Designing a minibinder for an Achromobacter thioesterase family protein

Target, a thioesterase family protein from Achromobacter (possibly a single domain of it): MPQLTDDTIAAYGVETGWRFGLEFDVRWSELDAFRHVNHRAHLGWFEEVRNAMFLELDYPPFALNGAGPVIRELGVGYDKPIGIATRVVATGKFAWLKNSSFRMEFAVWHQGRVASSHAICVWLCNASGEKVVLSESLRERIHRLYAADDLR

Starting minibinder: DERYTWRARYYTVRDDDGDLWDARVILARREDGSSPRRVLAYAIRDGEPAYAQATYDADDGDLRIRLYPARR

Backbone model:
Amino acid sequence: MPQLTDDTIAAYGVETGWRFGLEFDVRWSELDAFRHVNHRAHLGWFEEVRNAMFLELDYPPFALNGAGPVIRELGVGYDKPIGIATRVVATGKFAWLKNSSFRMEFAVWHQGRVASSHAICVWLCNASGEKVVLSESLRERIHRLYAADDLR
Amino acid sequence: DERYTWRARYYTVRDDDGDLWDARVILARREDGSSPRRVLAYAIRDGEPAYAQATYDADDGDLRIRLYPARR
């Protein structure tokens, strides 16, 4: 299931097993007082990756008449600092799906992995906030692109 | 089958009511540098996301962004 270009893999040192990647230019507002990328920036990139992944699946995650992911649990590991005026790639995948919850995994790459993350998401109706079962069509698209484990 | 990496771009856009949105445009970058065939988008105003659709005209390079409010 390849998507990433060879130049992206080589330029950022991306490991095998990631199909989705989103390049970001590091913005001035994302630096701390020591001119390193602050930890909040990583969370923002993961959020943008998550939104983009659902848009790629043709399921806009905040459409009024639909459902979207809500973070129930989030973990982040920070391996290396990132300097200013840098470009990074953040990658994402689905690891497993249950009826109304799923695990996503993320990483940030700049000369190898600099951060990793996981999120346990609950699938909620955007209008009501109530839990919703992932549709079979969305499950099939996720399985086709990410081969996520079906844990129903 | 097709290889690409997404690239984030940030724009300020004005809706039909004159309100400003921070748009996130996500372009498919191919290894050969050819124009993207696929664009994803969404926008944020006052912490509220909206679905947006962007189209990229490869012939003239125009990027058009259409906002769909999440709350309307």

All structures and binding outcomes here are computed predictions, and none comes from an assay.

1. What does p.Glu31Asn do in the loop after the binder's second strand? Result: The modelled interface deteriorates sharply. Glu31 lies against target Thr5, Asp6 and Asp7 and hydrogen-bonds to the backbone of Asp6. Asparagine removes a negative charge from these acidic surroundings, yet the mutant cannot be placed reliably on the target. Its shorter reach may matter more than the charge relief.

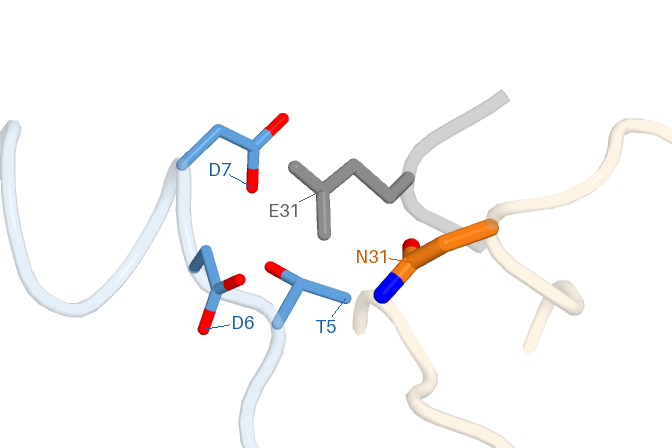
The p.Glu31Asn mutant laid onto the earlier pose near target Thr5, Asp6 and Asp7, with the old side chain gray, the new one orange and target residues blue. Here and below, any dashes link polar atoms that lie close in one sampled model; some don't hold up in repeat predictions, and the text doesn't count them.

2. How does p.Thr5Val fare in the binder's first strand? Result: It is computed to be strongly unfavorable. Binder Thr5 touches target Leu4, Thr8 and Glu23 and hydrogen-bonds to target Thr5 and Thr8. Valine has a similar shape but no hydroxyl, and no dependable pose emerges. The hydroxyl's bonds may help hold this particular design in place.

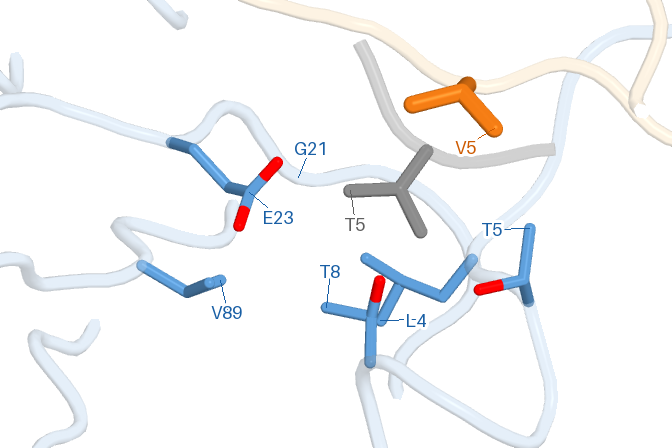
The p.Thr5Val replacement with target Leu4, Thr5, Thr8 and Glu23.

3. What follows from p.Arg71Ile, near the binder's C terminus? Result: Predicted binding is essentially unchanged. Arg71 only grazes target Leu64, whereas isoleucine rests against Leu64, Asn126 and Ala127 and forms a backbone hydrogen bond with target Phe62. These added contacts bring no clear gain, and the starting design remains the parent sequence.

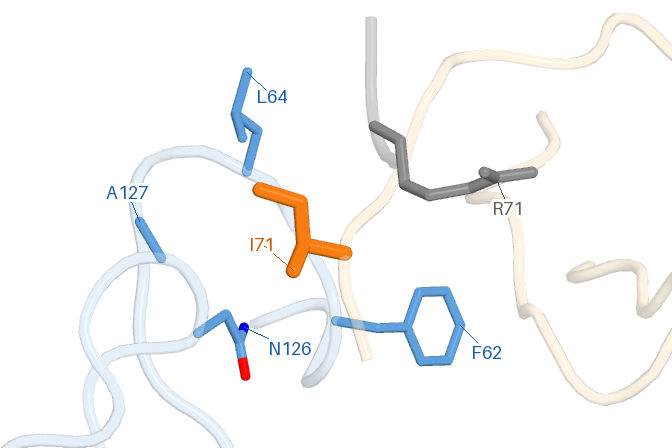
The p.Arg71Ile replacement near target Phe62, Leu64, Asn126 and Ala127, with the old binder laid onto the new pose.

4. What is the effect of p.Tyr51Leu in the binder's fourth strand? Result: The modelled interface improves, and this mutant becomes the parent sequence. Tyr51 contacts target Leu55, Pro60 and Phe62. Leucine keeps only the loop residues Pro60 and Phe62, and binder Tyr4 loses its hydrogen bond to target Glu56. A smaller, wholly nonpolar side chain may fit this hydrophobic patch more comfortably, though the contacts alone do not explain the gain.

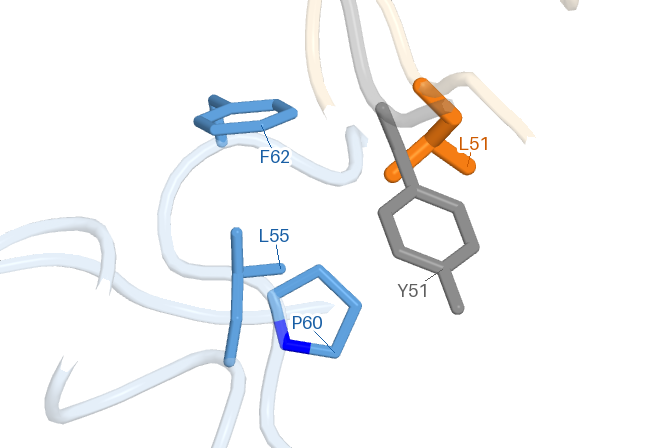
The p.Tyr51Leu replacement with target Leu55, Pro60 and Phe62.

5. How does the design respond to p.Arg38Gln in its third strand? Result: The replacement is expected to hurt badly. Arg38 leans on target Glu56, hydrogen-bonds to its backbone and forms a salt bridge with target Asp58. Neutral glutamine cannot make that bridge, but the mutant's position is too uncertain to show whether this causes the decline.

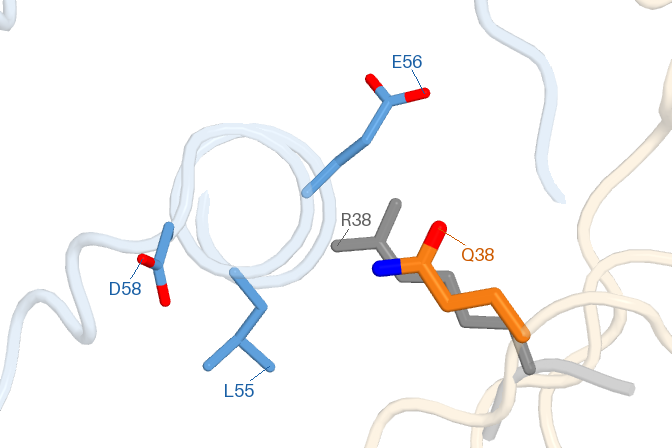
The p.Arg38Gln replacement with target Leu55, Glu56 and Asp58.

6. What happens with p.Ala41Leu, further along that strand? Result: Predicted binding diminishes greatly. Ala41 only brushes target Leu55, and the leucine mutant has no trustworthy pose. Side chains alternate sides along a strand, and the binder's neighboring Leu40 and Tyr42 face the target, so the added bulk may disturb the binder's own fold.

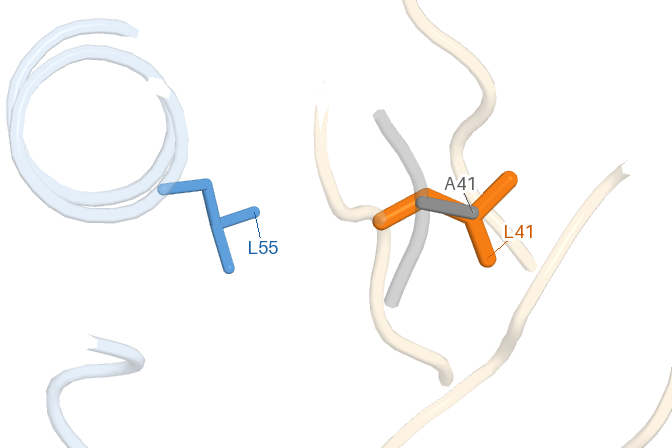
The p.Ala41Leu mutant laid onto the earlier pose, beside target Leu55.

7. What does p.Ile26Tyr bring to the binder's second strand? Result: It is predicted to boost binding, and it joins Leu51 in the parent sequence. Ile26 touches only target Ala52. Tyrosine keeps that contact, extends to target Leu22 and Glu48, and hydrogen-bonds to Glu48. A ring tipped with a hydroxyl seems well suited to a site that mixes nonpolar surface with a carboxylate. Among the accompanying shifts, a hydrogen bond to target Glu56 passes from binder Trp6 to Tyr4, and binder Arg24 no longer sits close to the like charge of target Arg27.

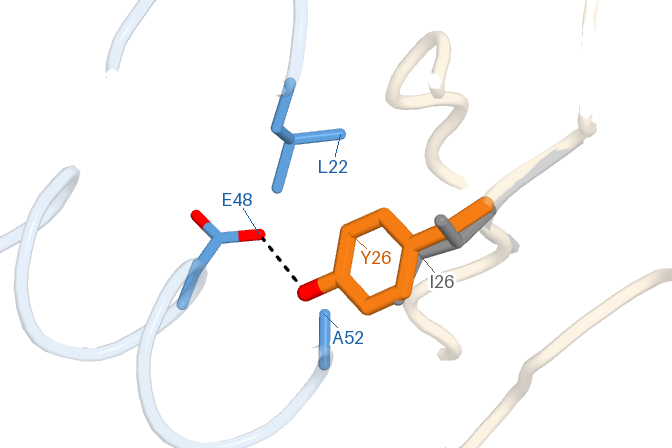
The p.Ile26Tyr replacement with target Leu22, Glu48 and Ala52.

8. Does p.Ala50Met, in the binder's fourth strand, change anything? Result: The computed outcome is about the same. Alanine and methionine alike make only glancing contact with target Phe62, so the longer side chain apparently finds nothing more to grip. The parent sequence keeps Ala50.

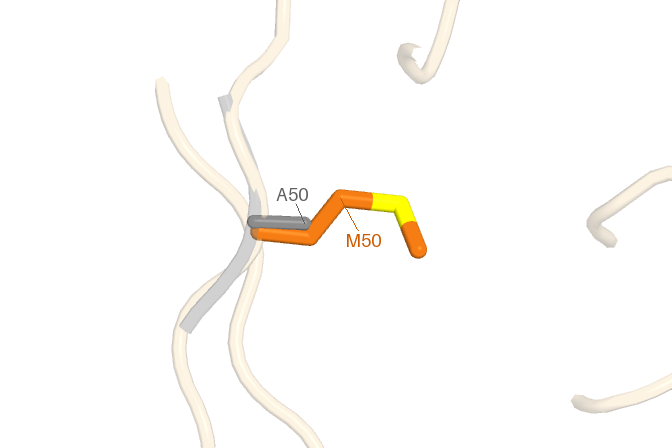
The p.Ala50Met replacement, with no target residue near enough to be drawn.

9. What comes of p.Pro49His, next door? Result: It is predicted to be harmless, but no improvement. Histidine sits against target Phe62 as proline does, suggesting that a somewhat polar ring can serve here too. Pro49 stays.

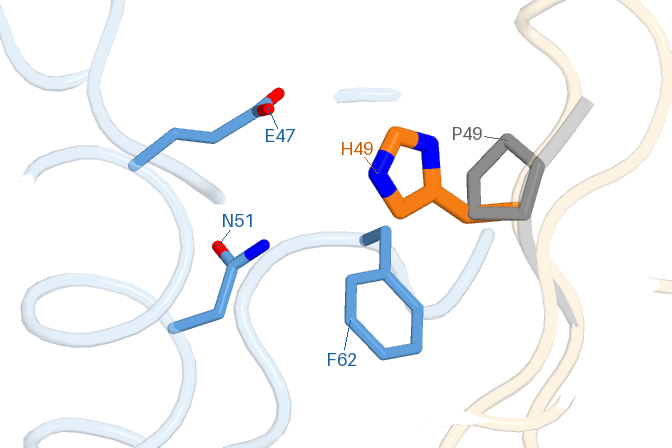
The p.Pro49His replacement with target Glu47, Asn51 and Phe62.

10. How does p.Thr5Val fare now that the binder carries Tyr26 and Leu51? Result: This time the modelled interface holds roughly steady. Valine gives up the hydrogen bonds to target Thr5 and Thr8 and touches only target Glu23. Binder Arg29 also loses its salt bridge to target Glu23, while binder Glu31 gains a hydrogen bond to the backbone of target Asp7. The contrast with mutant 2 suggests that a better fit elsewhere makes the hydroxyl dispensable. The parent sequence retains threonine.

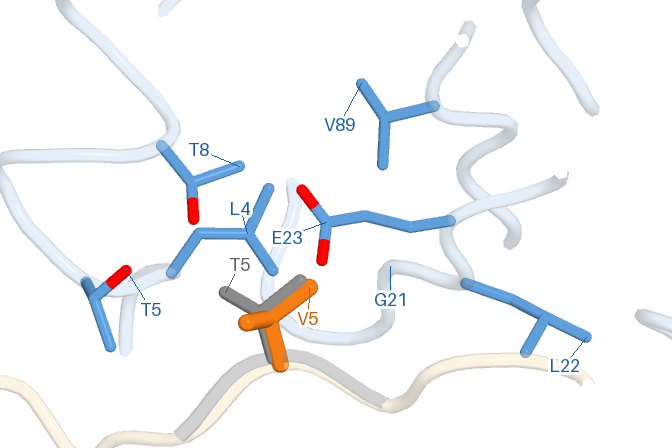
The p.Thr5Val replacement with target Leu4, Thr5, Thr8, Leu22 and Glu23.

11. What does p.Tyr26Trp do in the binder's second strand? Result: It is computed to be highly unfavorable. Tryptophan still touches target Leu22 and Ala52 and hydrogen-bonds to target Glu48. It no longer packs against Glu48, however, and spreads toward target Asn51 and Leu55, while binder Tyr42 loses its contact with Asn51. The larger ring may crowd its neighbors in a space that tyrosine fills well.

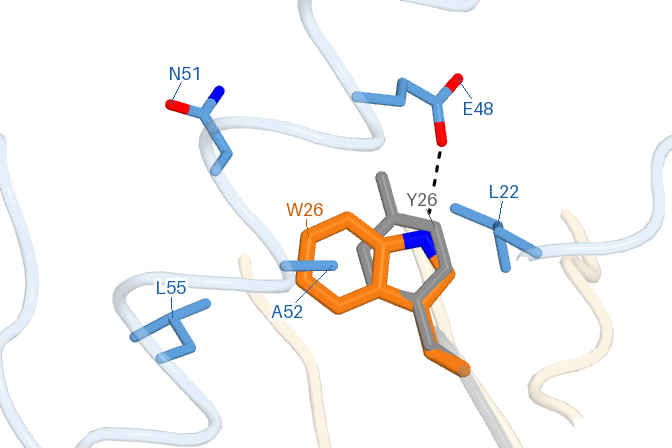
The p.Tyr26Trp replacement with target Leu22, Glu48, Asn51, Ala52 and Leu55.

12. What is the outcome of p.Arg29Ile, later in the same strand? Result: Predicted binding hardly moves. Arg29 forms salt bridges with target Asp7 and Glu23 and a hydrogen bond with target Thr8, while isoleucine merely skims target Thr5. Water may compete for those polar contacts, or the new bond from binder Glu31 to the backbone of target Asp7 may compensate. The replacement is not kept.

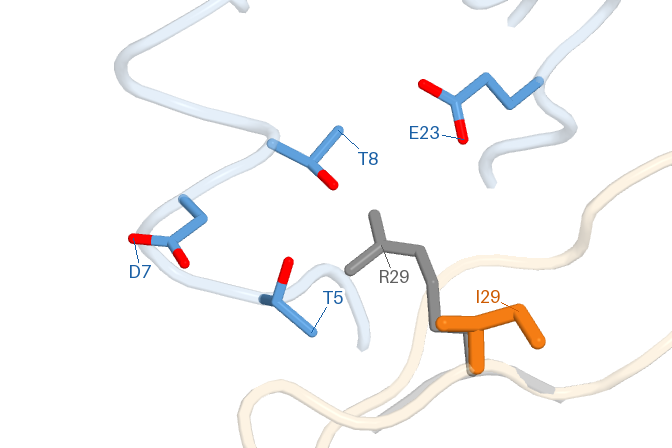
The p.Arg29Ile replacement with target Thr5, Asp7, Thr8 and Glu23.

13. How does p.Tyr4Arg affect the binder's N-terminal loop? Result: It is expected neither to help nor to hurt. The backbone hydrogen bond with target Gln3 persists, and tyrosine's hydrogen bond to target Glu56 becomes a salt bridge. Either polar partner seems to satisfy this glutamate, and Tyr4 remains.

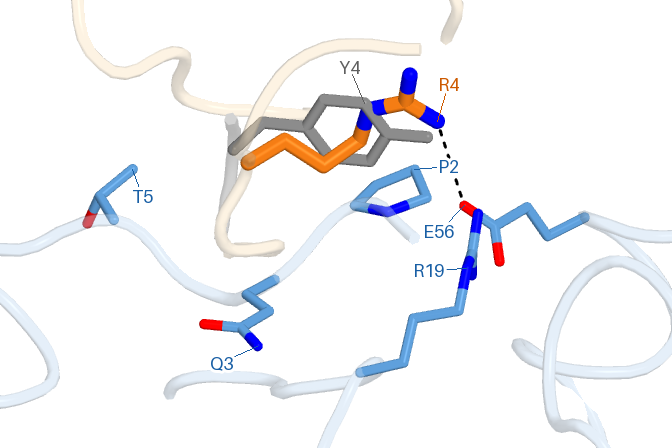
The p.Tyr4Arg replacement with target Gln3, Arg19 and Glu56.

14. What about p.Arg3Gln, one position earlier? Result: The mutant is computed to be on a par with the parent sequence, which stays as it is. Arg3 touches target Gln3 and forms a salt bridge with target Asp6. Glutamine keeps the first contact, adds target Thr5, and hydrogen-bonds to Asp6 and the backbone of target Leu4. Neutral hydrogen bonds appear able to stand in for the charge pair.

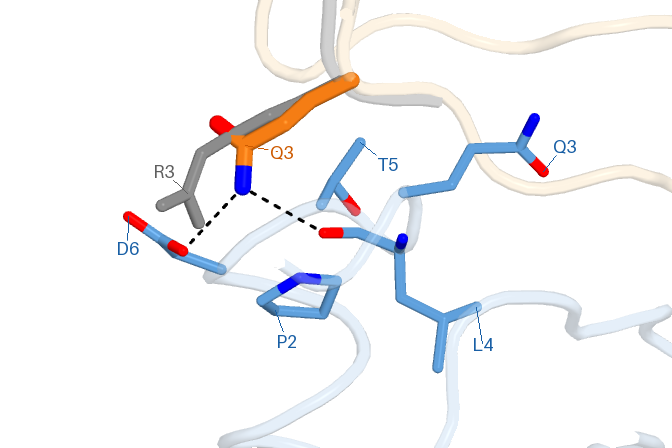
The p.Arg3Gln replacement with target Gln3, Leu4, Thr5 and Asp6.

15. What results from p.Trp6Gln in the binder's first strand? Result: The modelled interface deteriorates severely. Trp6 lies against target Phe20, Leu22 and Glu56, and its backbone pairs with target Gly21 and Glu23. Glutamine keeps only a faint contact with Glu23, and nearby binder Tyr4 and Thr5 lose contacts as well. Since even the backbone bonds disappear, the large aromatic ring probably anchors the pairing between the binder and target strands.

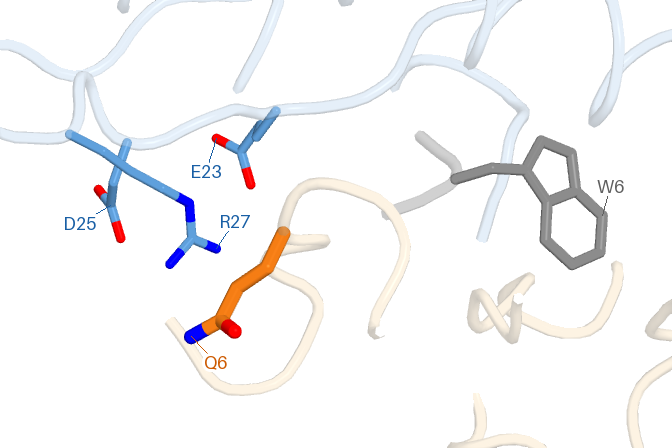
The p.Trp6Gln replacement near target Glu23, Asp25 and Arg27, with the old binder laid onto the new pose.

16. How does p.Pro49Phe perform in the binder's fourth strand? Result: It is predicted to be harmless, without a gain, so proline stays. Phenylalanine meets target Phe62 just as proline and histidine do. A larger aromatic surface seems to add little at this tolerant position.

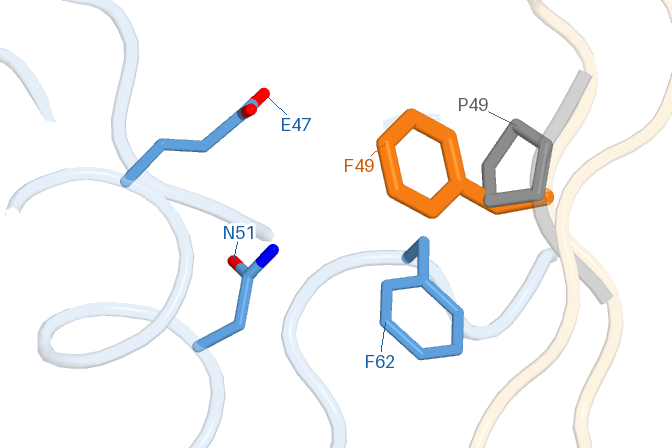
The p.Pro49Phe replacement with target Glu47, Asn51 and Phe62.

17. Does the charge reversal p.Glu2Lys matter? Result: The modelled interface is much as before, and Glu2 is retained. Both side chains scarcely reach target Gln3, so the charge at this end of the binder probably faces mostly solvent.

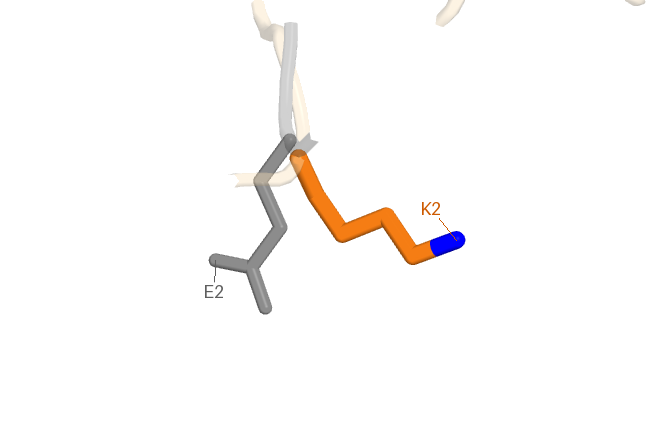
The p.Glu2Lys replacement, with no target residue within drawing range.

18. What does p.Ala8Glu do in the binder's first strand? Result: It is predicted to be very harmful. Ala8 nestles against target Phe24 and makes a backbone hydrogen bond with target Glu23. With glutamate, the binder finds no convincing placement. A longer, charged side chain plausibly fits poorly in this close, nonpolar spot, with acidic target Glu48 nearby.

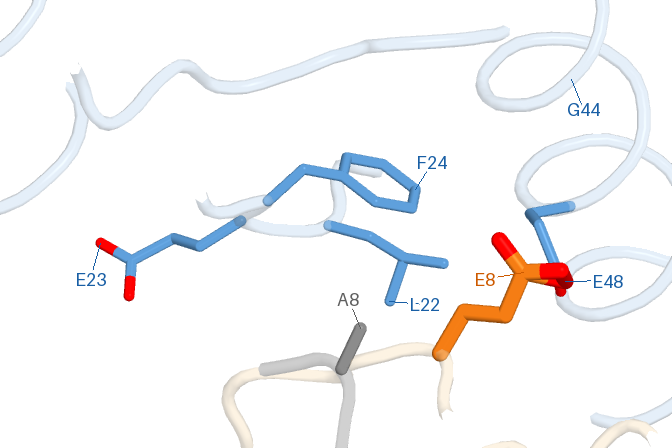
The p.Ala8Glu replacement with target Leu22, Glu23, Phe24, Gly44 and Glu48.

19. What is the effect of p.Arg38Asn in the binder's third strand? Result: Predicted binding stays about level, and the parent sequence keeps arginine. Asparagine loses the contacts with target Glu56 and Asp58 and makes no lasting ones of its own, while binder Arg9 gains a salt bridge to target Asp25. Arg38 is therefore not essential here. The contrast with mutant 5 could reflect support from Tyr26, but both the background and the replacement differ, so the cause is unresolved.

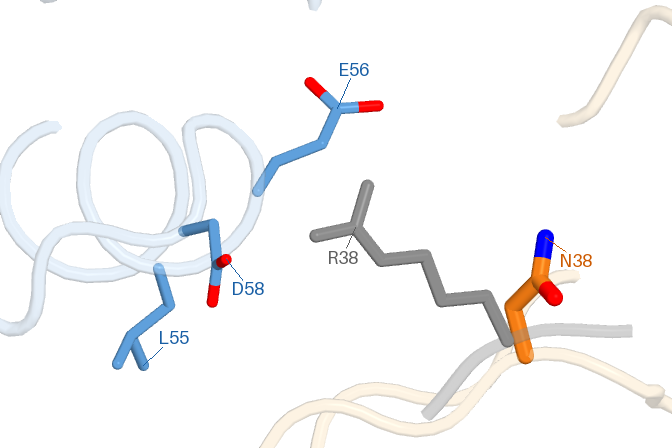
The p.Arg38Asn replacement with target Leu55, Glu56 and Asp58.

The best design overall carries p.Ile26Tyr/p.Tyr51Leu. It is computed to be far more favorable than the starting design, and its interface is modelled with confidence.

Final minibinder: DERYTWRARYYTVRDDDGDLWDARVYLARREDGSSPRRVLAYAIRDGEPALAQATYDADDGDLRIRLYPARR

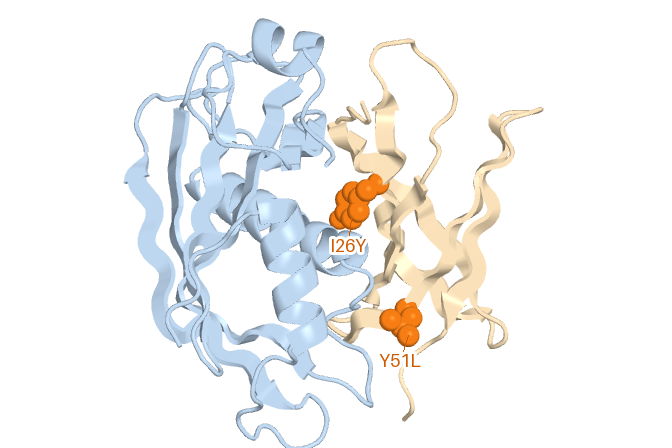
The final complex, with the target pale blue, the binder pale orange and the side chains from p.Ile26Tyr/p.Tyr51Leu as orange spheres.

The predictions favor a binder whose first strand pairs with target Gly21 and Glu23, with a large aromatic at binder position 6 against target Phe20 and Leu22, and a small residue at position 8 against target Phe24. They favor tyrosine at position 26, spanning target Leu22, Glu48 and Ala52, and leucine at position 51, against target Pro60 and Phe62. Binder Tyr10, Arg24, Leu40 and Tyr42 also contact the target helix running from Glu48 to Glu56, though none is tested by replacement.

Binder positions 2, 3, 4, 29, 49, 50 and 71 tolerate the replacements tried, without predicted gain. Thr5, Glu31 and Arg38 are safest kept, since changing each is very costly in an earlier background, although Val5 and Asn38 are tolerated once Tyr26 and Leu51 are both present. The predictions argue against glutamine at position 6, glutamate at 8, tryptophan at 26 and leucine at 41. For this target, they favor side chains sized to fit the nonpolar patches over added bulk or extra salt bridges.